Nanobody recognition of Cas2

An aspartate on a β-strand of the CRISPR-associated endoribonuclease Cas2 marked the site studied here, placing a negative charge near a stretch of nonpolar side chains. The binder was a nanobody of 123 residues.

Target sequence: MYIVLVYDVNVKRVDKVRKYLKKHLNWVQNSVLEGKVTKAELRRIKTKIKDIINPEEDSILIYKVRTPQYIERTEIGQTKGNKNKII

Starting nanobody: QVQLQESGGGLVQPGGSLRLSCAASGDFSGILVVGWYRQAPGHQRELVAVKITERVELYTESVKGRFTISRDNARKMVYLQMNSLKPEDTAVYYCNAYKSLRYARPGEPYDYWGQGTQVTVSS

Here is the predicted structure of the unmutated complex.
């Protein structure tokens, strides 16, 4: 499945959330990542995020696409601006 | 806080078009995600379209290619252009906005909904 994830996380926890999410998803812009994931991978992402965030202060929005859909985006920075494409 | 008011619903024939509008009042600059949802009688509210930032638009499969979401920050408006309408598009359509915690005041909701506008597509 393809997901778009939006995180709105307190600065105290945001670096840990972002670092974890970049292992599984591609950065689109600040607070937004996207990528293809399996059901099992999505379950692991949700579990890990719940361990990190404070649900009274932090929010994660996940949008799922059930079938392949065109998602328009600009990737001007991703080939050079990922953490080396490494991030 | 943000208040949302939908307009533009109505009765239309199959194959017709409508443009829904959602007027926001209050501090719209802190809104990260805007969207349209719909609910038919006896069904759960379902996602129709969302616009995340200026770069990402997502649509439910049944409306892809027929509906277009747009956002005008200067006018504090969210739109849903609905083309090639079908009877199965009949529902109450709700405008939705999600506010970033960086812009929300203490105790303010993050998730705002309008009251809905009826769209009826009948032969």
């Amino acid at each position: 499945m393809y997901i778009v994830l939006v995180y709105d996380v307190n600065v105290k926890r945001v670096d840990k959330v972002r670092k974890y999410l970049k292992k599984h998803l591609n950065w689109v812009q600040n607070s937004v990542l996207e990528g293809k994931v399996t059901k099992a991978e999505l379950r692991r992402i949700k579990t890990k995020i719940k361990d990190i965030i404070n649900p009274e202060e932090d929010s994660i929005l996940i949008y799922k696409v059930r079938t392949p859909q065109y998602i328009e985006r600009t990737e001007i920075g991703q080939t050079k601006g990922n953490k080396n494409k490494i991030i | 806080q943000v208040q949302l008011q939908e307009s533009g619903g109505g009765l239309v024939q199959p194959g017709g078009s409508l443009r829904l509008s959602c007027a926001a009042s209050g501090d719209f600059s802190g809104i990260l995600v805007v969207g349209w949802y719909r609910q038919a009688p006896g069904h759960q509210r379902e996602l129709v379209a969302v616009k995340i930032t200026e770069r990402v638009e997502l649509y439910t499969e049944s409306v892809k290619g027929r509906f277009t979401i747009s956002r005008d920050n200067a006018r504090k408006m969210v739109y849903l252009q609905m083309n090639s309408l079908k009877p199965e598009d009949t529902a109450v359509y709700y405008c939705n906005a999600y506010k970033s915690l960086r812009y929300a005041r203490p105790g303010e909701p993050y998730d705002y909904w309008g009251q809905g506008t009826q769209v009826t597509v009948s032969s």

Residues are numbered sequentially along each chain, without an antibody numbering scheme. At the start, that aspartate, target D8, was hydrogen-bonded to S100 and the L101 backbone in the nanobody's CDR3 loop, while CDR2 covered target V4, V6, V32 and Y63. All structures were computed, and every effect described comes from scoring their interfaces rather than from measurement. Each candidate carried substitutions in the nanobody and was compared with the parent sequence, the best design up to that point.

1. A104R, in CDR3, was predicted to be harmless but brought no gain. The alanine had no stable contact, and the arginine only grazed target Q78, so its charge found no acidic partner. The parent sequence was kept.

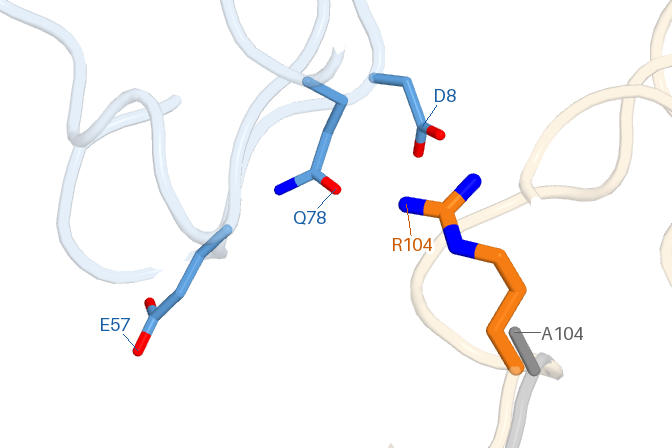
A104R near target D8, E57 and Q78, with the old binder laid onto the new pose, the old side chain gray, the new one orange and target residues blue. These views use one predicted model apiece and draw its polar contacts as dashes; the text follows the consensus of the predictions, so the two can differ.

2. R55T/L101K outperformed the parent sequence in silico. In CDR2, T55 exchanged the arginine's hydrogen bond to the target V28 backbone for one to target Q29. In CDR3, the leucine had rested against target D8 and D58. The lysine kept the backbone bond to D8, formed a salt bridge with target E75, and hydrogen-bonded to target S59 and the backbone of P55, D58 and Q78. An amine plausibly suited this oxygen-rich region, although neither substitution was tested alone. Both were carried forward.

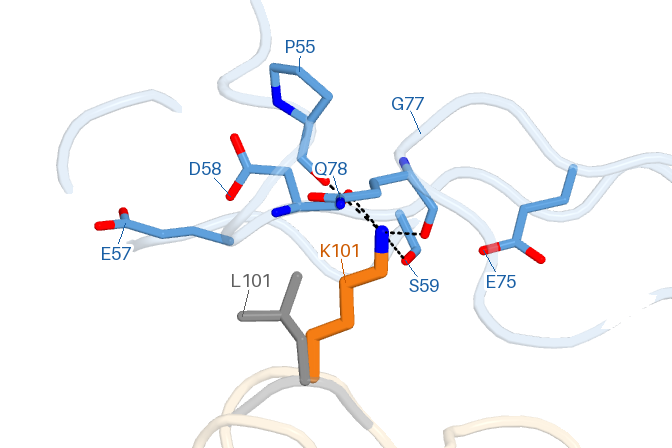
L101K among target P55, E57, D58, S59, E75 and Q78, with the old binder laid onto the new pose.

3. Y98S, in CDR3, was predicted to destabilize the complex and was dropped. The tyrosine had lain against target L61 and E75 and hydrogen-bonded to target S59 and E75. Serine offered only a bond to target R73, and was probably too short to cover L61.

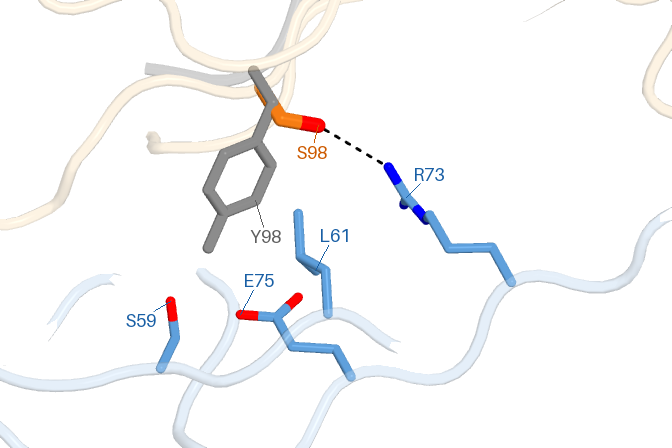
Y98S with target S59, L61, R73 and E75.

4. K101I was inferior by the score, so the lysine stayed. Isoleucine preserved the backbone bond to target D8 but lost the salt bridge to target E75 and all the side-chain hydrogen bonds. A branched hydrocarbon seemed a poor match for such polar surroundings.

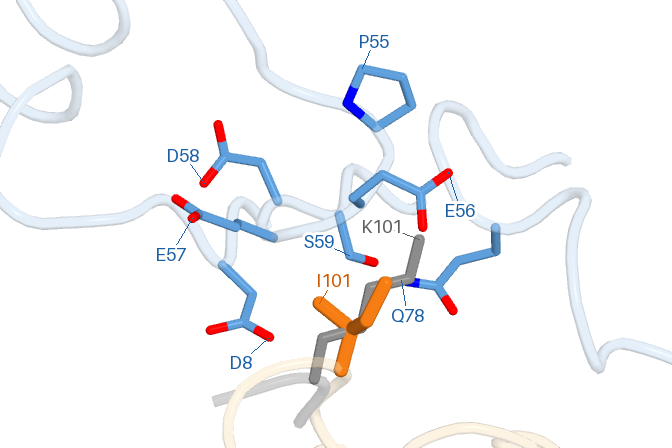
K101I beside target D8, the P55 to S59 segment and Q78.

5. S100T/K101A performed on a par with the parent sequence in silico and was not adopted. Alanine also gave up the lysine's network, leaving a backbone bond to target S59. However, T100 kept the hydrogen bond to target D8 while fitting against D8 and S59, and nanobody V33 and R102 reached target L61 and E57, respectively. These gains may have offset the loss; the lysine was evidently dispensable in this combination.

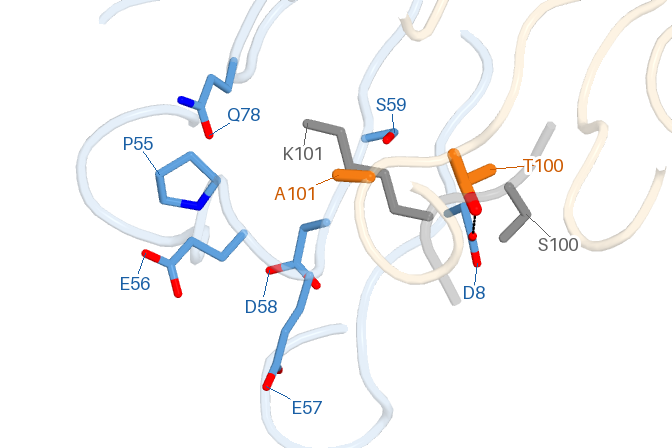
S100T/K101A beside target D8, the P55 to S59 segment and Q78.

6. T53Y, in CDR2, was predicted to be harmless. The threonine's hydrogen bond to target Q29 gave way to contact between the ring and target S31 and V32, apparently an even exchange. The parent sequence stood.

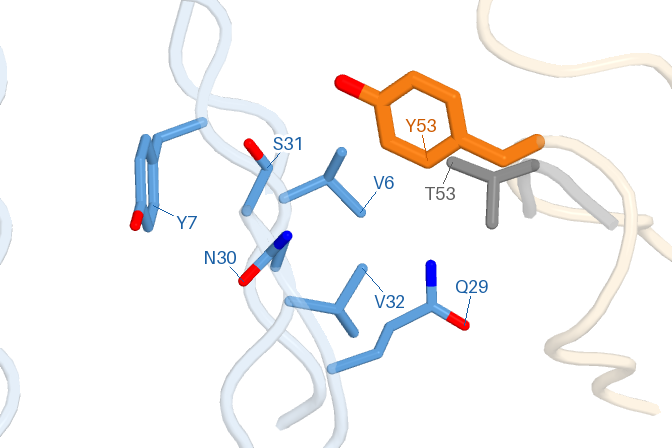
T53Y near target V6, Q29, S31 and V32.

7. Y98K was neither superior nor inferior by the score, and the tyrosine was retained. Lysine lost the hydrogen bonds to target S59 and E75 but, unlike serine, still touched target L61. The pose shifted, and the backbone of nanobody K101 and R102 gained bonds to target S59 and E57. Length enough to reach L61 may have mattered more than aromaticity, though the shift clouded the comparison.

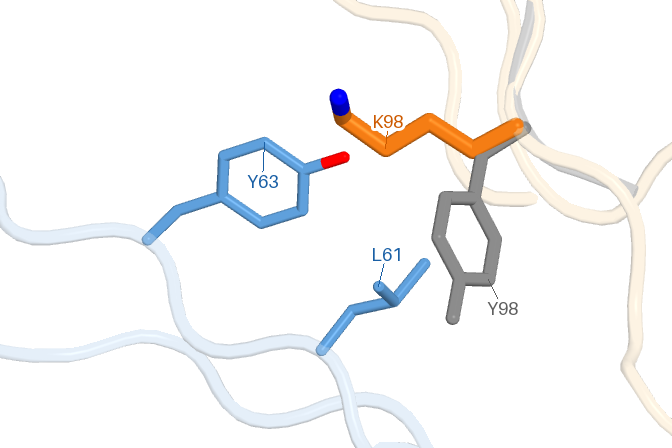
Y98K with target L61 and Y63, the old binder laid onto the new pose.

8. S100R was predicted to stabilize the complex. Where serine had made a hydrogen bond to target D8, arginine lay along the aspartate and formed a salt bridge. Nanobody K101 moved its backbone bond from target D8 to S59, while nanobody Y98 lost its bond to S59. Pairing the carboxylate with a guanidinium group was the likely benefit, and this candidate became the parent sequence.

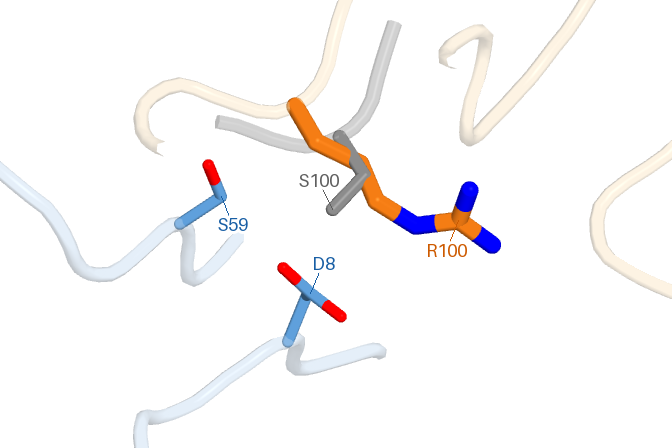
S100R with target D8 and S59.

9. L32F, in CDR1, underperformed in silico. Leucine had touched target D8, and phenylalanine extended to target V6 as well. Although some hydrogen bonds returned nearby, nanobody K101 lost its salt bridge to target E75, suggesting that the larger ring disturbed CDR3. Leucine was kept.

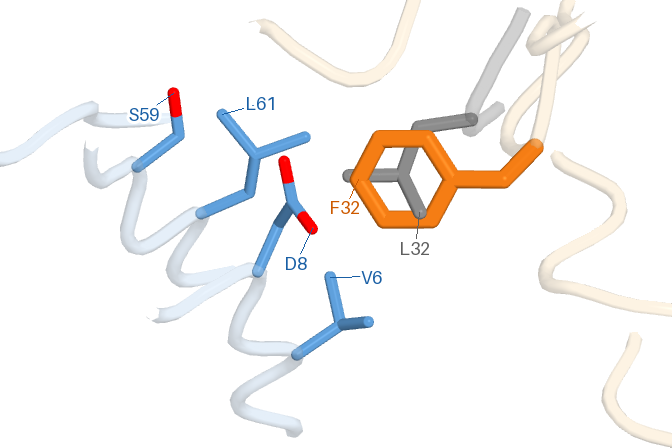
L32F with target V6, D8, S59 and L61.

10. A104R, repeated on the current parent sequence, was predicted to be harmful and was discarded. Neither alanine nor arginine held a stable contact. Small rearrangements occurred elsewhere, including nanobody L32 moving from target D8 to V6, but the contacts did not clearly explain the decline.

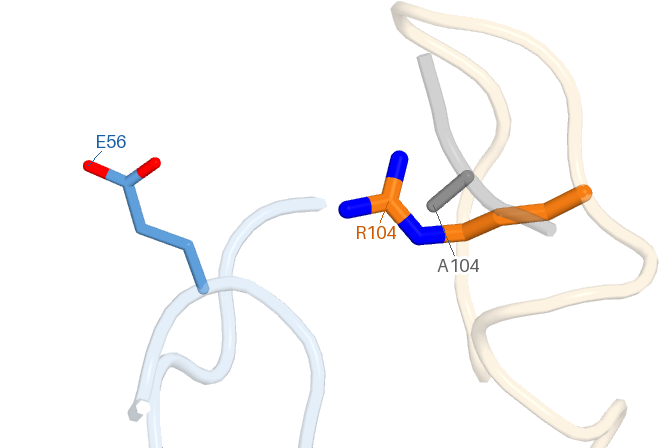
A104R near target E56.

11. V56Y, in CDR2, was superior by the score. Valine had contacted target Q29 and V32. In a shifted pose, tyrosine lay against target V4 and V28 and hydrogen-bonded to target E34. A ring tipped with a hydroxyl appeared well suited to a place where nonpolar surface met an acid. The substitution joined the parent sequence.

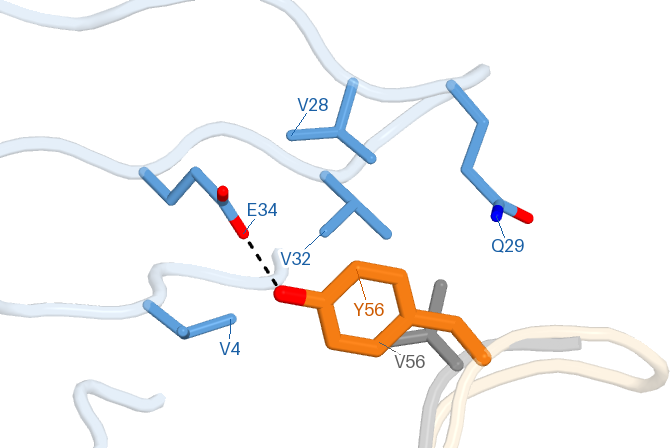
V56Y with target V4, V28, Q29, V32 and E34.

12. V50W, also in CDR2, was predicted to destabilize the complex severely. Valine had touched target Y63, and tryptophan added target V4 and V6. Yet the pose moved, separating nanobody I52 from Y63 and nanobody L58 from V4. The indole probably crowded a patch that its neighbors already filled, and valine remained.

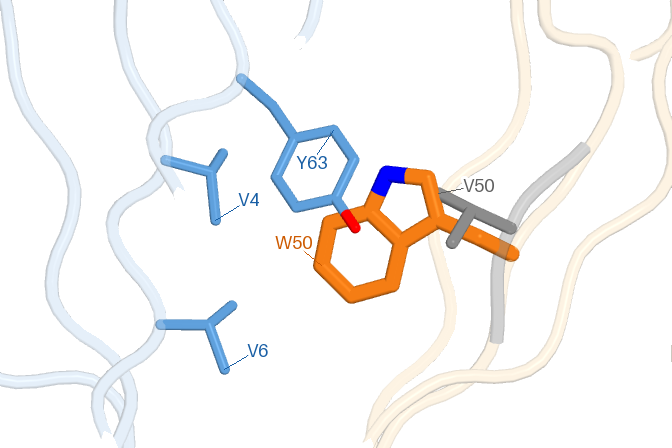
V50W with target V4, V6 and Y63.

13. L58W, in CDR2, underperformed by a wide margin in silico and was rejected. Leucine had sat against target V4 and Y63, whereas tryptophan touched only target I71. As the pose shifted, nanobody I52 left target Y63 and nanobody T53 lost its bond to target Q29. The ring seemingly could not fit the leucine's space.

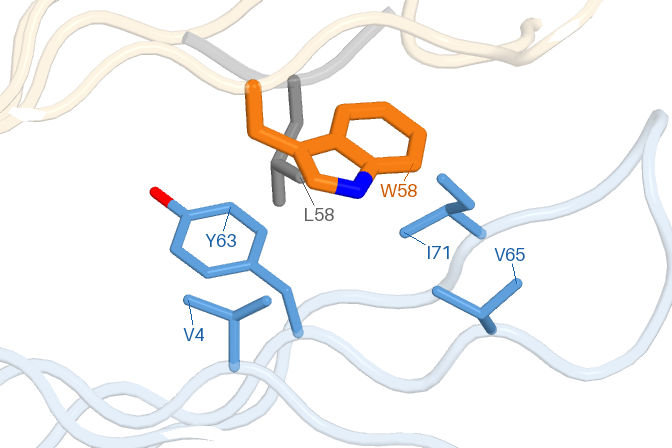
L58W with target V4, Y63, V65 and I71.

14. V50I/I52P left the predicted stability of the complex about unchanged. I50 maintained the contact with target Y63. P52 kept target V6 but lost Y63, as did nanobody L58, while nanobody L32 and Y56 gained contacts with target V6 and V32, respectively. Compact nonpolar replacements thus appeared tolerable as a pair, though the parent sequence was retained.

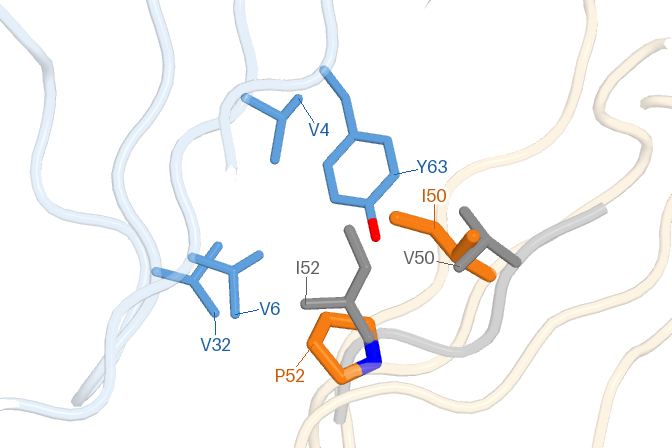
V50I/I52P with target V4, V6, V32 and Y63.

15. G107R/Y110L, in CDR3, was predicted to be harmless and was not carried forward. The glycine had no stable contact, and arginine merely brushed target G81. Leucine met target N82 just as tyrosine had, suggesting that this edge of the interface asked little of either side chain.

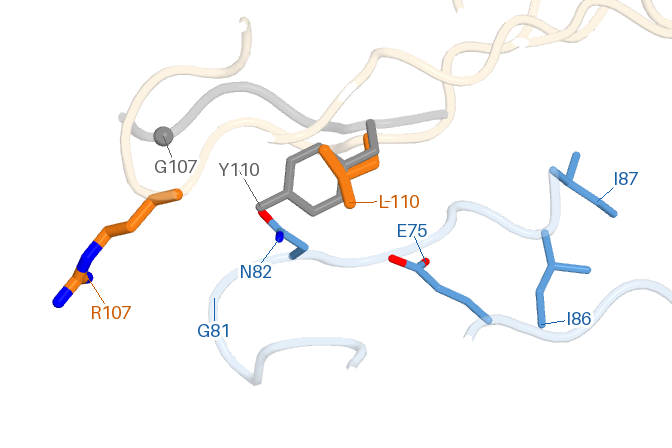
G107R/Y110L near target E75, G81, N82, I86 and I87.

16. T53V/L58T was inferior by the score and was set aside. Valine lacked the hydroxyl for bonding to target Q29, and the short, polar threonine no longer reached target V4 or Y63. Neither held a stable contact. The pose shifted, and nanobody R102 lost its bonds to the backbone of target V9 and E57. The cost could not be assigned to either substitution alone.

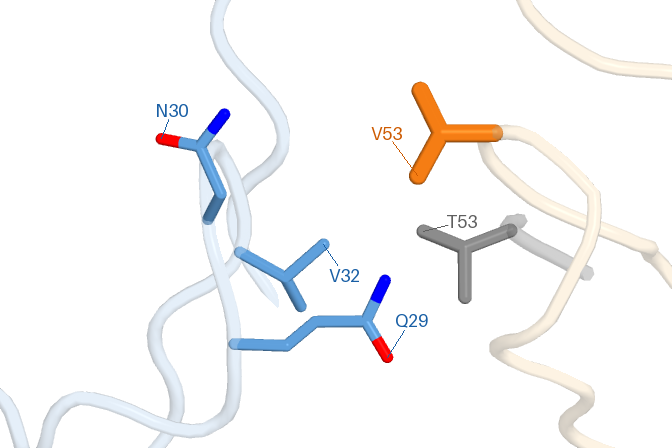
T53V near target Q29, N30 and V32.

17. L58R was predicted to be harmful, and leucine was kept. Arginine still touched target V4 and formed a salt bridge with target E34, but lost target Y63. In the shifted pose, nanobody I52 also left Y63, and R102 again lost its bonds to the target backbone. The new ion pair apparently could not repay the disrupted nonpolar fit.

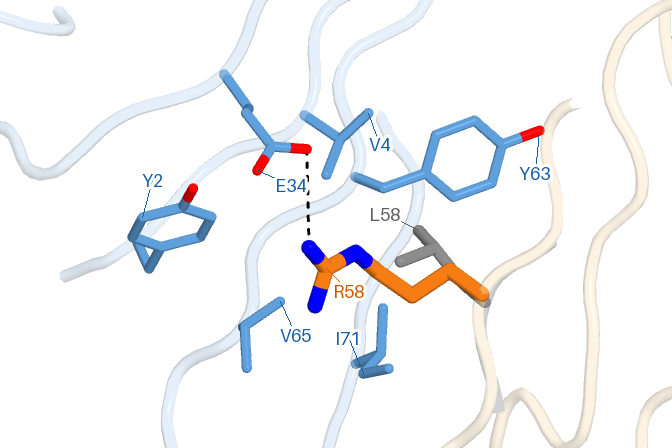
L58R with target Y2, V4, E34, Y63, V65 and I71.

The best design overall was candidate 11, carrying R55T/V56Y/S100R/L101K. It far outperformed the starting nanobody in silico, and its interface was predicted with moderate confidence.

Final nanobody: QVQLQESGGGLVQPGGSLRLSCAASGDFSGILVVGWYRQAPGHQRELVAVKITETYELYTESVKGRFTISRDNARKMVYLQMNSLKPEDTAVYYCNAYKRKRYARPGEPYDYWGQGTQVTVSS

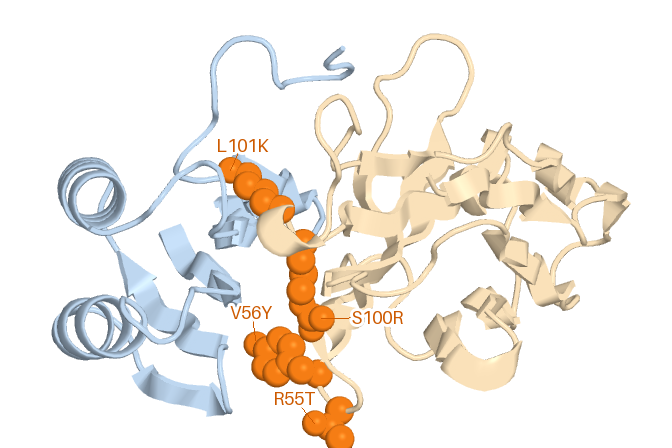
The final complex, with the target pale blue, the binder pale orange and side chains that differ from the start as orange spheres.

The predictions favored positive charge from CDR3 in the target's acidic region. Nanobody R100 and R102 paired with target D8, and K101 paired with target E75, although alanine at 101 was tolerated alongside T100. Nanobody position 98 did best with a side chain long enough to cover target L61.

Over target V4, V6 and Y63, the predictions favored modestly sized nonpolar residues at nanobody positions 50, 52 and 58, with leucine preferred at 58. At the border of that patch, nanobody Y56 supplied both a ring and a hydrogen bond to target E34, while T53 and T55 bonded to target Q29. Tryptophan at nanobody position 50 or 58 was the costliest choice. The predictions also disfavored arginine at 58, phenylalanine at 32, serine at 98 and isoleucine at 101, and gave no reward for arginine at 104, where it had no partner.